# Fitting a minibinder to a mixed oily and charged surface

Hydrophobic side chains gain from being buried, whereas charged ones pay for leaving water unless they find a partner. This site interleaves both kinds across several helices, so a binder must cover one while accommodating the other. The target was a lysozyme inhibitor LprI-like N-terminal domain-containing protein from Pseudanabaena, possibly just one domain of it.

Target sequence: MNFINNNKVLPTSLGFMLTCFLGAVLPLSAQERTNCARANSGVEQQRCARLAYEKADRELNSVWKDVISQLSGNEKERLIDRQLAWINERDATCDRETQDNRRGSGYRIFLNSCLRRVTIERTEFLREYLR

Starting 83-residue minibinder: MSPKEKLADEIAEKFEEKAREIFPDVEDYNPIMKPEFIRAAFDIVYEQLEKSGDKEAIILGIEKQFAGNPTLYDILEKEVEKN

Predicted starting complex, target first:
């Protein structure tokens, strides 16, 4: 019964048994252990392409938050509509650019590379939107 | 917990369940704007609009799940407000 949620008295021992908490951190730690300058296996190259797109996506979201917070009314609504249109155009573009490689082992690398490129371009557009 | 907060929690759980179905690996579960998840998120929004019509609860559920993805949050919130 001492392992039930009487919790206030178990912090130190359960701190080590919260290896599950360290397990929850593993995905981030695994990403940080990947040295993408030296990636030379197909699995590492796919992971690195994904990580690069994720970084571009995070930057897009950061810039989007800054831009949209400075807008109101109809201009804000129009830019949100344009962002949805851009998402559809991104998907169509990257589907088209990668369609010949869908069966190939490099497909995910090519797809993430396309998504990264168009996301960086959109982020640059948004930065200039504020003048 | 208020009925509105309970509904918002249920909606956030629907987004989370769908994310786990589409991305069963934690490493794949990522706030990236992936097409399969975006479509599923819109489907959940439309379903909740039809069933309850409680826009405030739906927006709160979107906020609970997508505060870390402001692009998707803004797009989904606007779709709720429009309908």
């Amino acid at each position: 019964m001492n392992f039930i949620n009487n919790n206030k008295v178990l912090p130190t021992s359960l701190g080590f048994m919260l290896t599950c908490f360290l397990g929850a951190v593993l995905p981030l730690s695994a990403q940080e252990r990947t040295n993408c300058a030296r990636a030379n296996s197909g699995v590492e190259q796919q992971r690195c392409a994904r990580l690069a797109y994720e970084k571009a996506d995070r930057e897009l979201n950061s810039v989007w938050k800054d831009v949209i917070s400075q807008l109101s009314g109809n201009e804000k609504e129009r830019l949100i509509d344009r962002q949805l249109a851009w998402i559809n155009e991104r998907d169509a573009t990257c589907d088209r650019e990668t369609q010949d490689n869908r069966r190939g082992s490099g497909y995910r690398i090519f797809l993430n590379s396309c998504l990264r490129r168009v996301t960086i371009e959109r982020t640059e557009f948004l930065r200039e939107y504020l003048r | 917990m208020s009925p509105k907060e309970k509904l918002a929690d249920e909606i956030a759980e629907k987004f989370e369940e769908k994310a786990r179905e589409i991305f069963p690996d934690v490493e794949d579960y990522n706030p990236i704007m992936k097409p399969e998840f975006i479509r599923a998120a819109f489907d959940i929004v439309y379903e909740q609009l039809e069933k309850s019509g409680d826009k405030e609860a739906i927006i709160l559920g979107i906020e609970k799940q997508f505060a870390g993805n402001p692009t998707l949050y803004d797009i989904l919130e606007k779709e709720v407000e429009k309908n």

All structures and binding outcomes here are computational predictions, and none comes from an assay. Each variant was compared with the parent, meaning the best design up to that point. Substitutions always refer to the binder.

## 1. M33L + T71A

Loop residue M33 lay against target I87 and hydrogen-bonded through its backbone to R90. T71, in helix 4, hydrogen-bonded to target N61 and touched W64 and Q83. With M33L + T71A, affinity was predicted to fall sharply. No reliable complex emerged. Alanine lacks threonine's hydroxyl and some of its bulk, a possible cause, though M33L may have contributed.

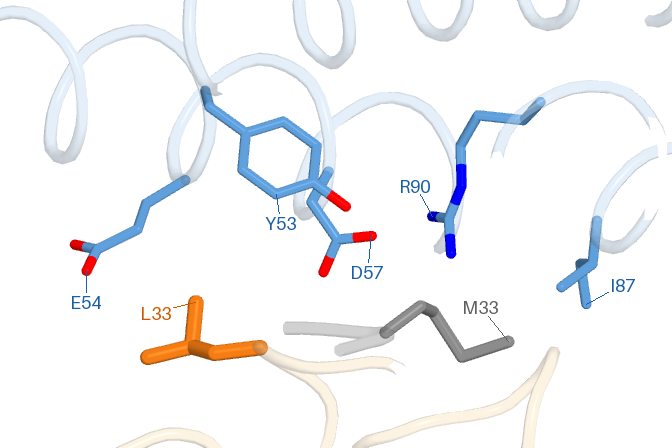
M33L overlaid on the parent's pose near target I87 and R90, with the old side chain gray, the new one orange and target residues blue. The close-ups each come from a single predicted structure, whose polar contacts are dashed; the text follows the consensus of the predictions, so the two can differ.

## 2. T71I + D74G

T71 bonded to target N61, while D74, a turn along helix 4, hydrogen-bonded to target W64 and touched I80. The modelled interface after T71I + D74G was much less stable, with no dependable placement. Glycine removes a hydrogen-bonding group and tends to loosen helices, but the pairing left isoleucine's own effect unknown.

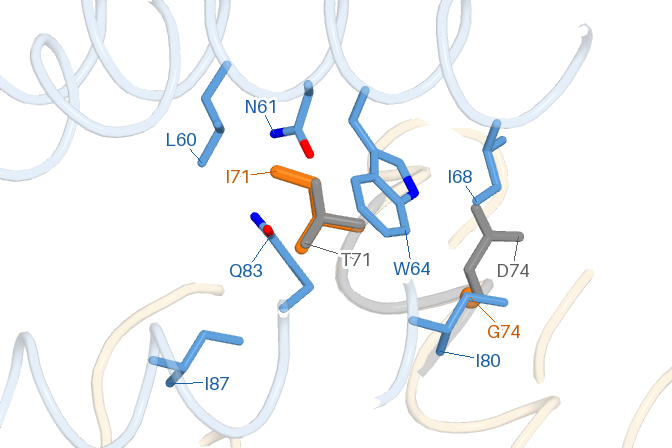
T71I + D74G overlaid on the parent's pose near target N61, W64 and I80.

## 3. E27Q + T71K

Loop residue E27 formed salt bridges with target R47 and R50, and T71 sat against W64 and Q83. E27Q + T71K registered a steep drop in predicted affinity, and its docking was uncertain. Either neutralizing the glutamate or pushing a charged lysine into the interface could have been responsible.

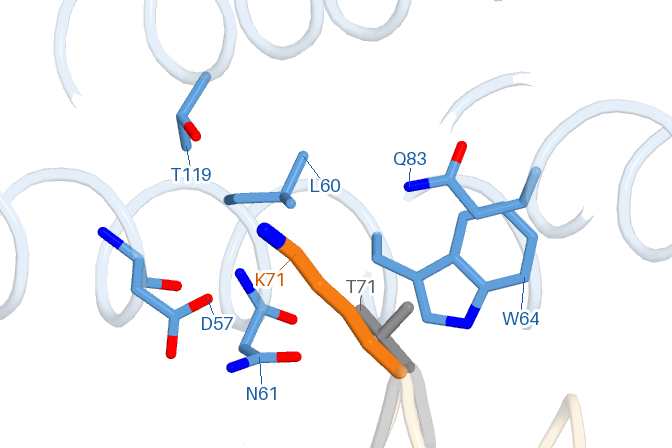
T71K overlaid on the parent's pose near target L60, N61 and W64.

## 4. I32K + I38Q

I32, in the loop, rested on target Y53 and E54, and I38, in helix 2, on target I87. Predicted binding after I32K + I38Q was far weaker. The binder found no convincing position, plausibly because two hydrophobic contacts had been handed to side chains that prefer water.

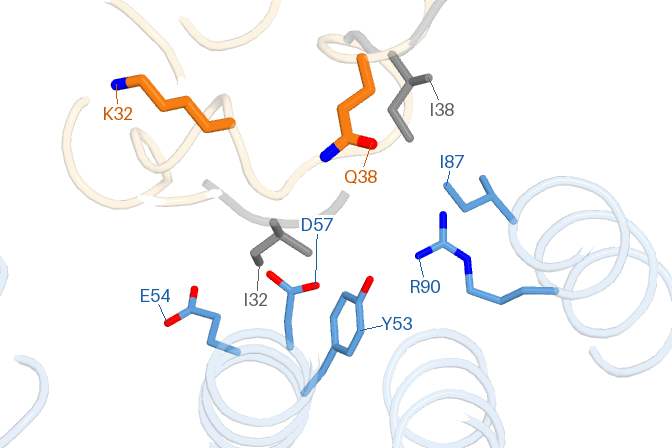
I32K + I38Q overlaid on the parent's pose near target Y53, E54 and I87.

## 5. P31K

Loop residue P31 only grazed target D57. The P31K variant's computed affinity decreased greatly, and no trustworthy pose remained. So small a contact hardly explains this; proline's rigid ring may have been shaping the loop.

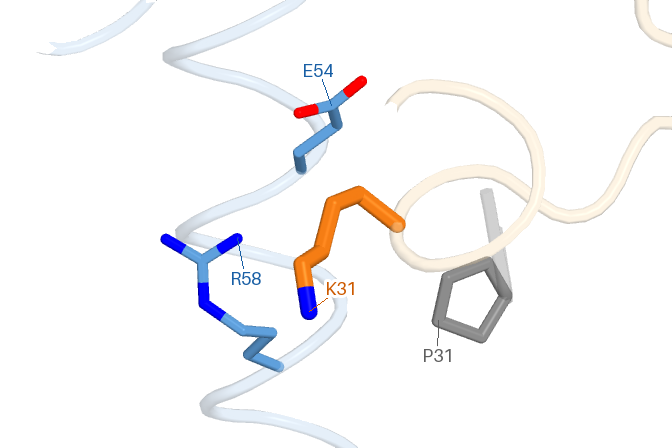
P31K overlaid on the parent's pose near target E54 and R58.

## 6. P70Q

P70, in helix 4, leaned on target N61 and K65. With P70Q, affinity was expected to increase, and this variant became the parent. In a shifted pose, Q70 touched target W64 and K65 and made a backbone hydrogen bond to N61. Binder E16 gained contact with target F3, while binder D74 stopped resting on W64. Glutamine has the backbone NH that proline lacks, as well as a longer reach, and both probably helped.

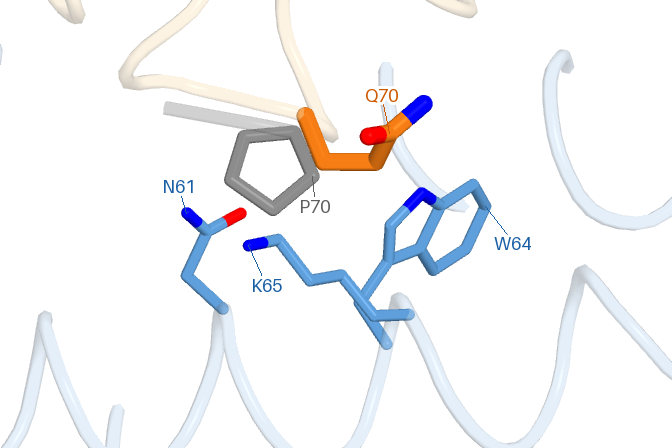
P70Q with target N61, W64 and K65.

## 7. E27R + Q70S

E27 now made a backbone hydrogen bond to target R50, and Q70 engaged N61, W64 and K65. The modelled interface after E27R + Q70S was far less stable, leaving no credible arrangement. Arginine may have been repelled by R50, and serine may have been too short to cover W64.

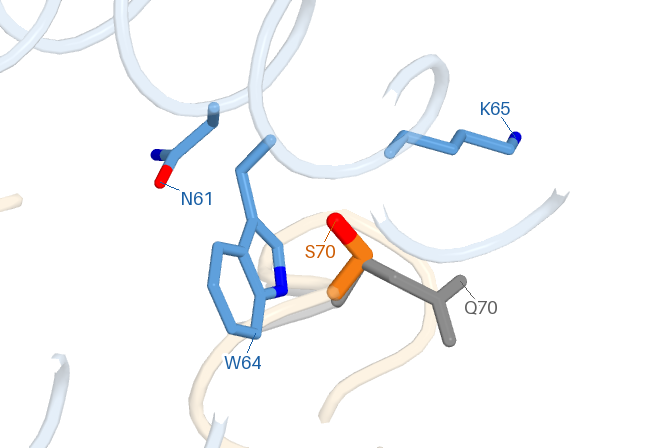
Q70S with target N61, W64 and K65.

## 8. K64A

Binder K64, in helix 3, brushed target N2 and N5. K64A came back with much lower predicted affinity and could not be placed with confidence. The loss of such marginal contacts does not account for that.

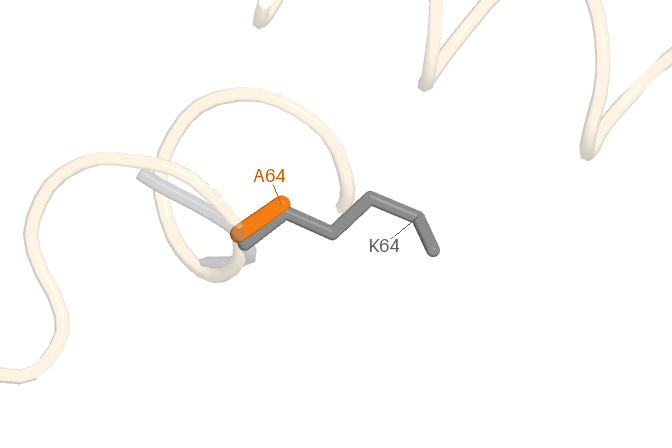
K64A overlaid on the parent's pose, with no target residue close enough to draw.

## 9. N69S + Q70D

Loop residue N69 skimmed target N61, while Q70 bonded to N61 and touched W64 and K65. Computed binding after N69S + Q70D was much weaker. S69 still skimmed N61, but D70 kept only K65. Binder M33 gained contact with target D57, and binder D28 lost a salt bridge to target R108. Aspartate's short, charged side chain probably suited the tryptophan poorly, although it was not tested alone.

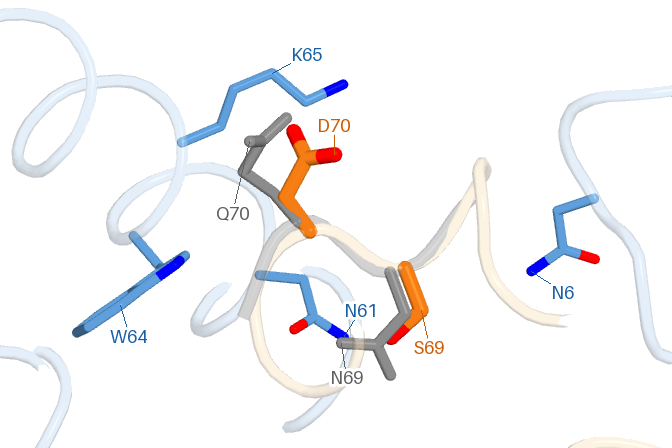
N69S + Q70D with target N61, W64 and K65.

## 10. R39P

R39, in helix 2, had no persistent contact with the target. The R39P variant's predicted affinity decreased drastically, with no well-defined complex. Proline within a helix breaks backbone hydrogen bonding, so it may have distorted the segment carrying binder P35, I38 and F42.

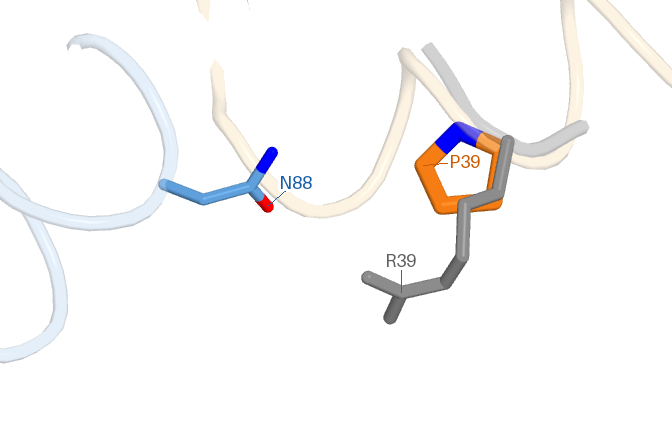
R39P overlaid on the parent's pose near target N88.

## 11. P35Q

P35, in helix 2, nestled against target I87, N88 and D91. With P35Q, affinity was predicted to drop steeply. The pose moved, Q35 held no lasting contact, and binder E16 left target F3. A flexible polar chain apparently could not reproduce the compact ring's fit.

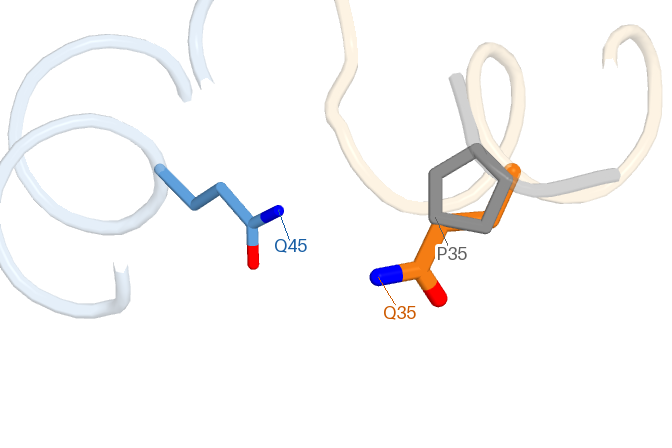
P35Q near target Q45, with the old binder overlaid on the new pose.

## 12. Q70D + K78Y

Q70 engaged target N61, W64 and K65. K78, further along helix 4, lay against target I80 and formed salt bridges with E77 and D81. The modelled interface after Q70D + K78Y was much less stable, and no pose was reliable. Tyrosine cannot pair charges with those acids, but Q70D had already accompanied one large loss and could explain this one too.

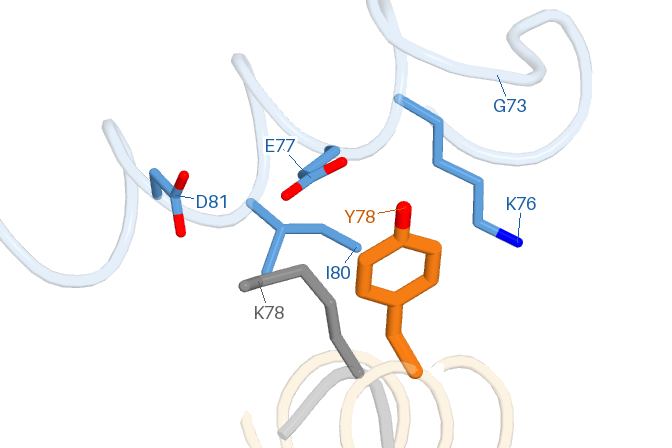
K78Y with target E77, I80 and D81.

## 13. M33N + T71I

M33 touched target I87 and bonded through its backbone to R90. T71 hydrogen-bonded to target N61 and touched Q83. M33N + T71I registered higher predicted affinity and became the parent.

The pose shifted, and N33 kept both of methionine's contacts. I71 gave up the hydroxyl's hydrogen bond but retained the backbone one to N61, and it fitted against target L60, N61, W64 and Q83. Fuller hydrophobic burial is a reasonable explanation, though neither substitution was isolated. Variant 2's loss may therefore have reflected D74G or its different parent.

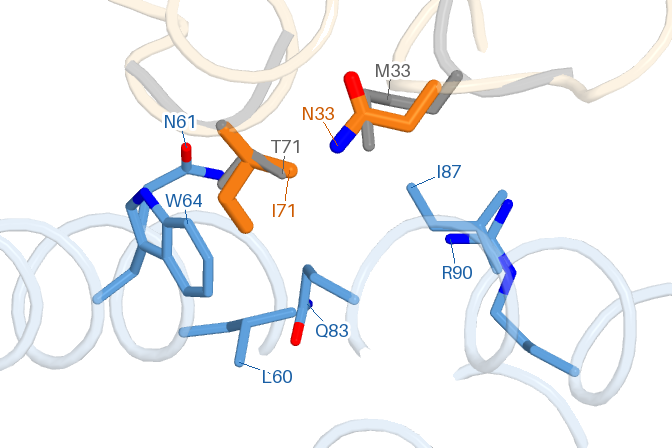
M33N + T71I with target L60, N61, W64, Q83, I87 and R90.

## 14. K34S + K64A

Loop residue K34 lightly touched target R90 and D91, and binder K64 no longer had a stable contact. Predicted binding after K34S + K64A was stronger, so both were carried forward.

S34 remained marginal and A64 made no steady contact, but the pose moved. Binder D28 gained a backbone hydrogen bond to target N112, and binder Y29 settled on target Y107 and R108, while binder N33 lost its bond to R90. The benefit seems to have been indirect. Since K64A alone had fared badly in an earlier parent, its effect probably depended on context.

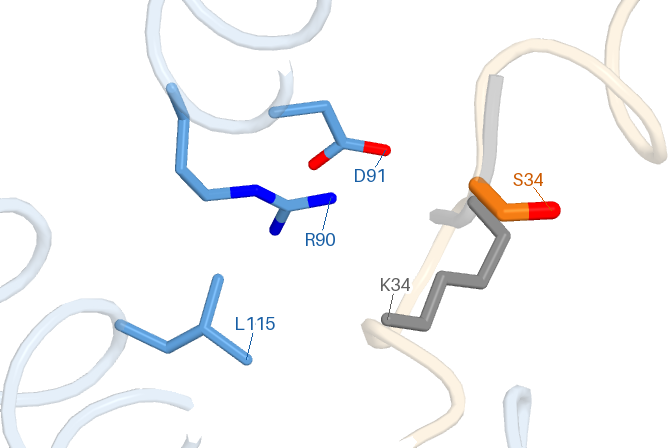
K34S with target R90, D91 and L115.

## 15. E27R + D28K

In the loop, E27 now lacked a regular partner, while D28 made backbone hydrogen bonds to target R50 and N112 and touched R108. The E27R + D28K variant's computed affinity decreased sharply. Neither new residue held a contact in the altered pose. Binder Y29 left target Y107 and R108, and binder N30 lost its bond to R50. Turning two acids into bases beside target arginines probably repelled the loop.

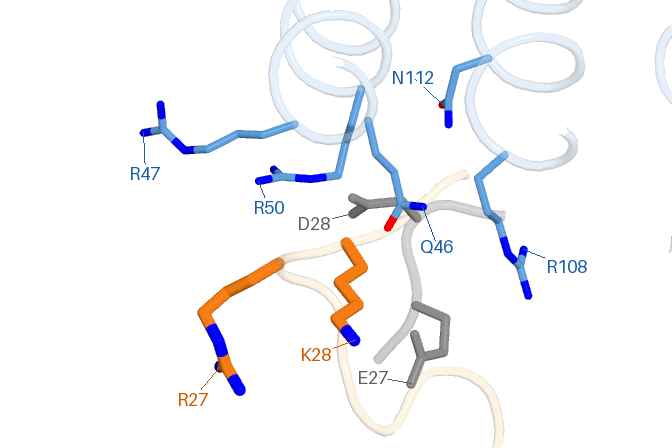
E27R + D28K with target R47, R50, R108 and N112.

## 16. P35A

P35 still fitted against target I87, N88 and D91. With P35A, affinity was expected to fall greatly. A35 merely grazed D91, and the shifted binder lost D28's bond to target N112 and Y29's contacts with Y107 and R108. With both a longer and a smaller replacement faring poorly, proline's shape and rigidity seemed to be what mattered.

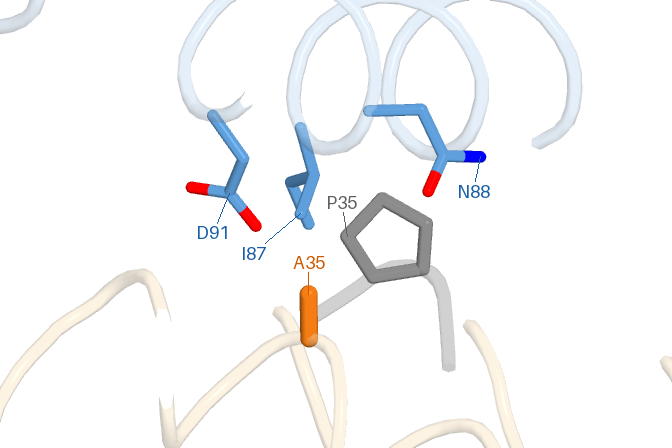
P35A with target I87, N88 and D91.

## 17. N30K + Q70L

Loop residue N30 made a backbone hydrogen bond to target R50, and Q70 engaged N61, W64 and K65. The modelled interface after N30K + Q70L was far less stable. The binder docked differently, with K30 holding no contact and L70 just reaching target Y53 and D57. Added positive charge near R50 may have dislodged the loop, but leucine's share could not be separated.

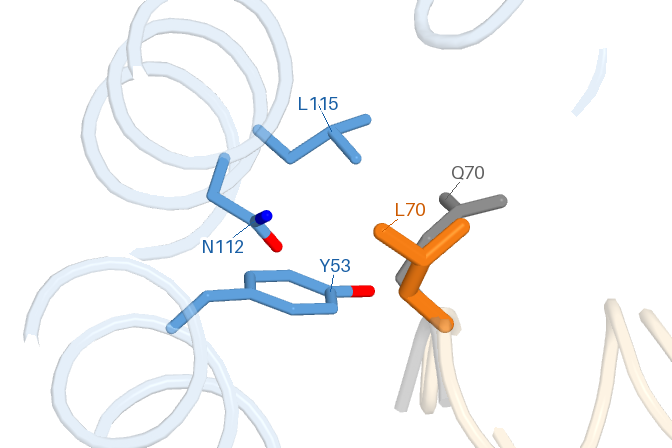
Q70L near target Y53, N112 and L115, with the old binder overlaid on the new pose.

## 18. E16F

E16, in helix 1, hydrogen-bonded to target N2. E16F came back with lower predicted affinity. F16 found no steady partner, and the pose shifted. Binder E27 gained a salt bridge to target R50, and binder N33 bonded to target D57 and R90, but binder Y29 and N30 lost their contacts. Phenylalanine's side chain cannot replace that hydrogen bond, which may have helped orient the binder.

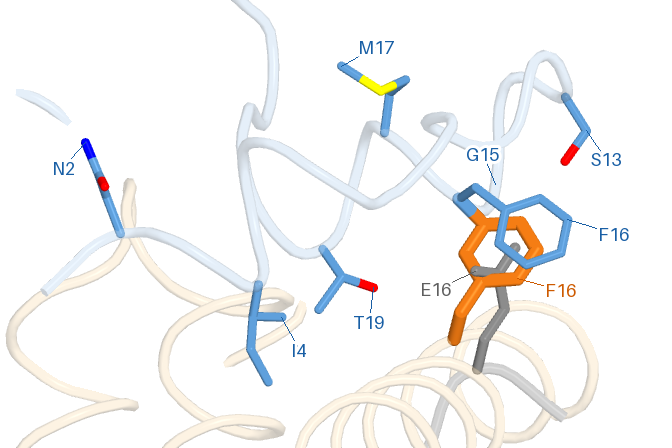
E16F with target N2, I4 and F16.

## 19. I71A

I71 lay among target L60, N61, W64 and Q83, with a backbone bond to N61. Predicted binding after I71A was far weaker, and no dependable complex formed. A lone methyl group presumably left this hollow underfilled, consistent with the loss in variant 1.

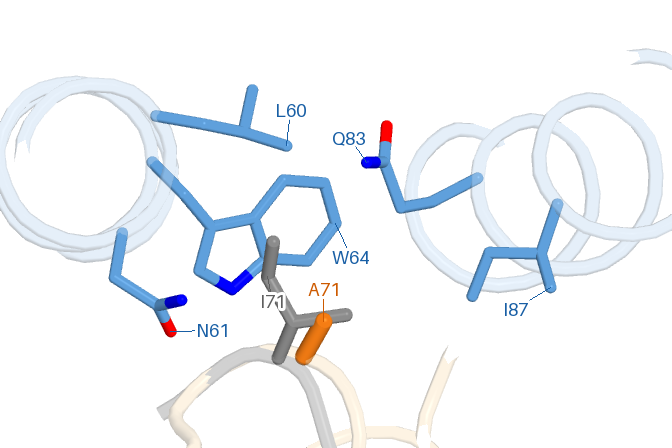
I71A overlaid on the parent's pose near target L60, N61, W64 and Q83.

## What the predictions favor for this target

The best design was variant 14, carrying M33N + K34S + K64A + P70Q + T71I. Its interface was modelled with confidence, and its predicted binding was far better than that of the starting design.

Final sequence: MSPKEKLADEIAEKFEEKAREIFPDVEDYNPINSPEFIRAAFDIVYEQLEKSGDKEAIILGIEAQFAGNQILYDILEKEVEKN

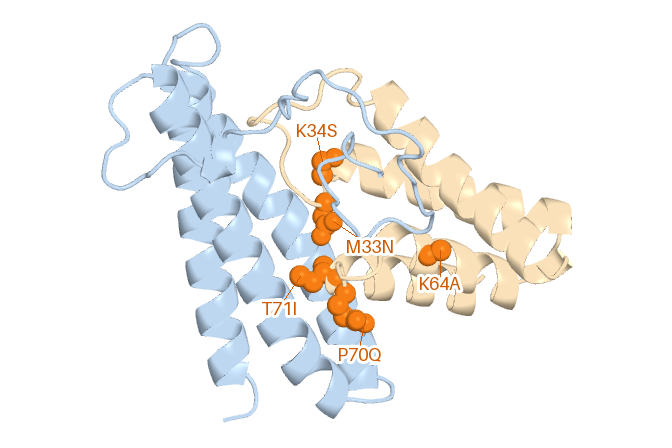
The final complex, with the target pale blue, the binder pale orange and side chains that differ from the start as orange spheres.

The predictions favor a hydrophobic center with polar support. On binder helix 4, position 71 needs enough uncharged bulk to fill the space by target L60 and W64, as isoleucine did. Glutamine suits position 70, bonding to target N61 and reaching W64 and K65. Binder D74 supplies a hydrogen bond to W64, and binder K78 and K82 complement the target's acidic E77 and D81, although those roles were not tested singly.

Binder P35, I38, F42 and I75 cover the target's L84 and I87, with proline clearly preferred at 35. In the binder's loop, P31 and I32 appear worth keeping, as do D28, Y29 and N30, which meet target R50, Y107, R108 and N112. At the edge, binder position 16 favors a hydrogen-bonding partner for target N2.

The predictions argue against positive charge at binder positions 27, 28 and 30 near the target's arginines, polar replacements for I32 and I38 together, alanine at 71, and a new proline inside helix 2.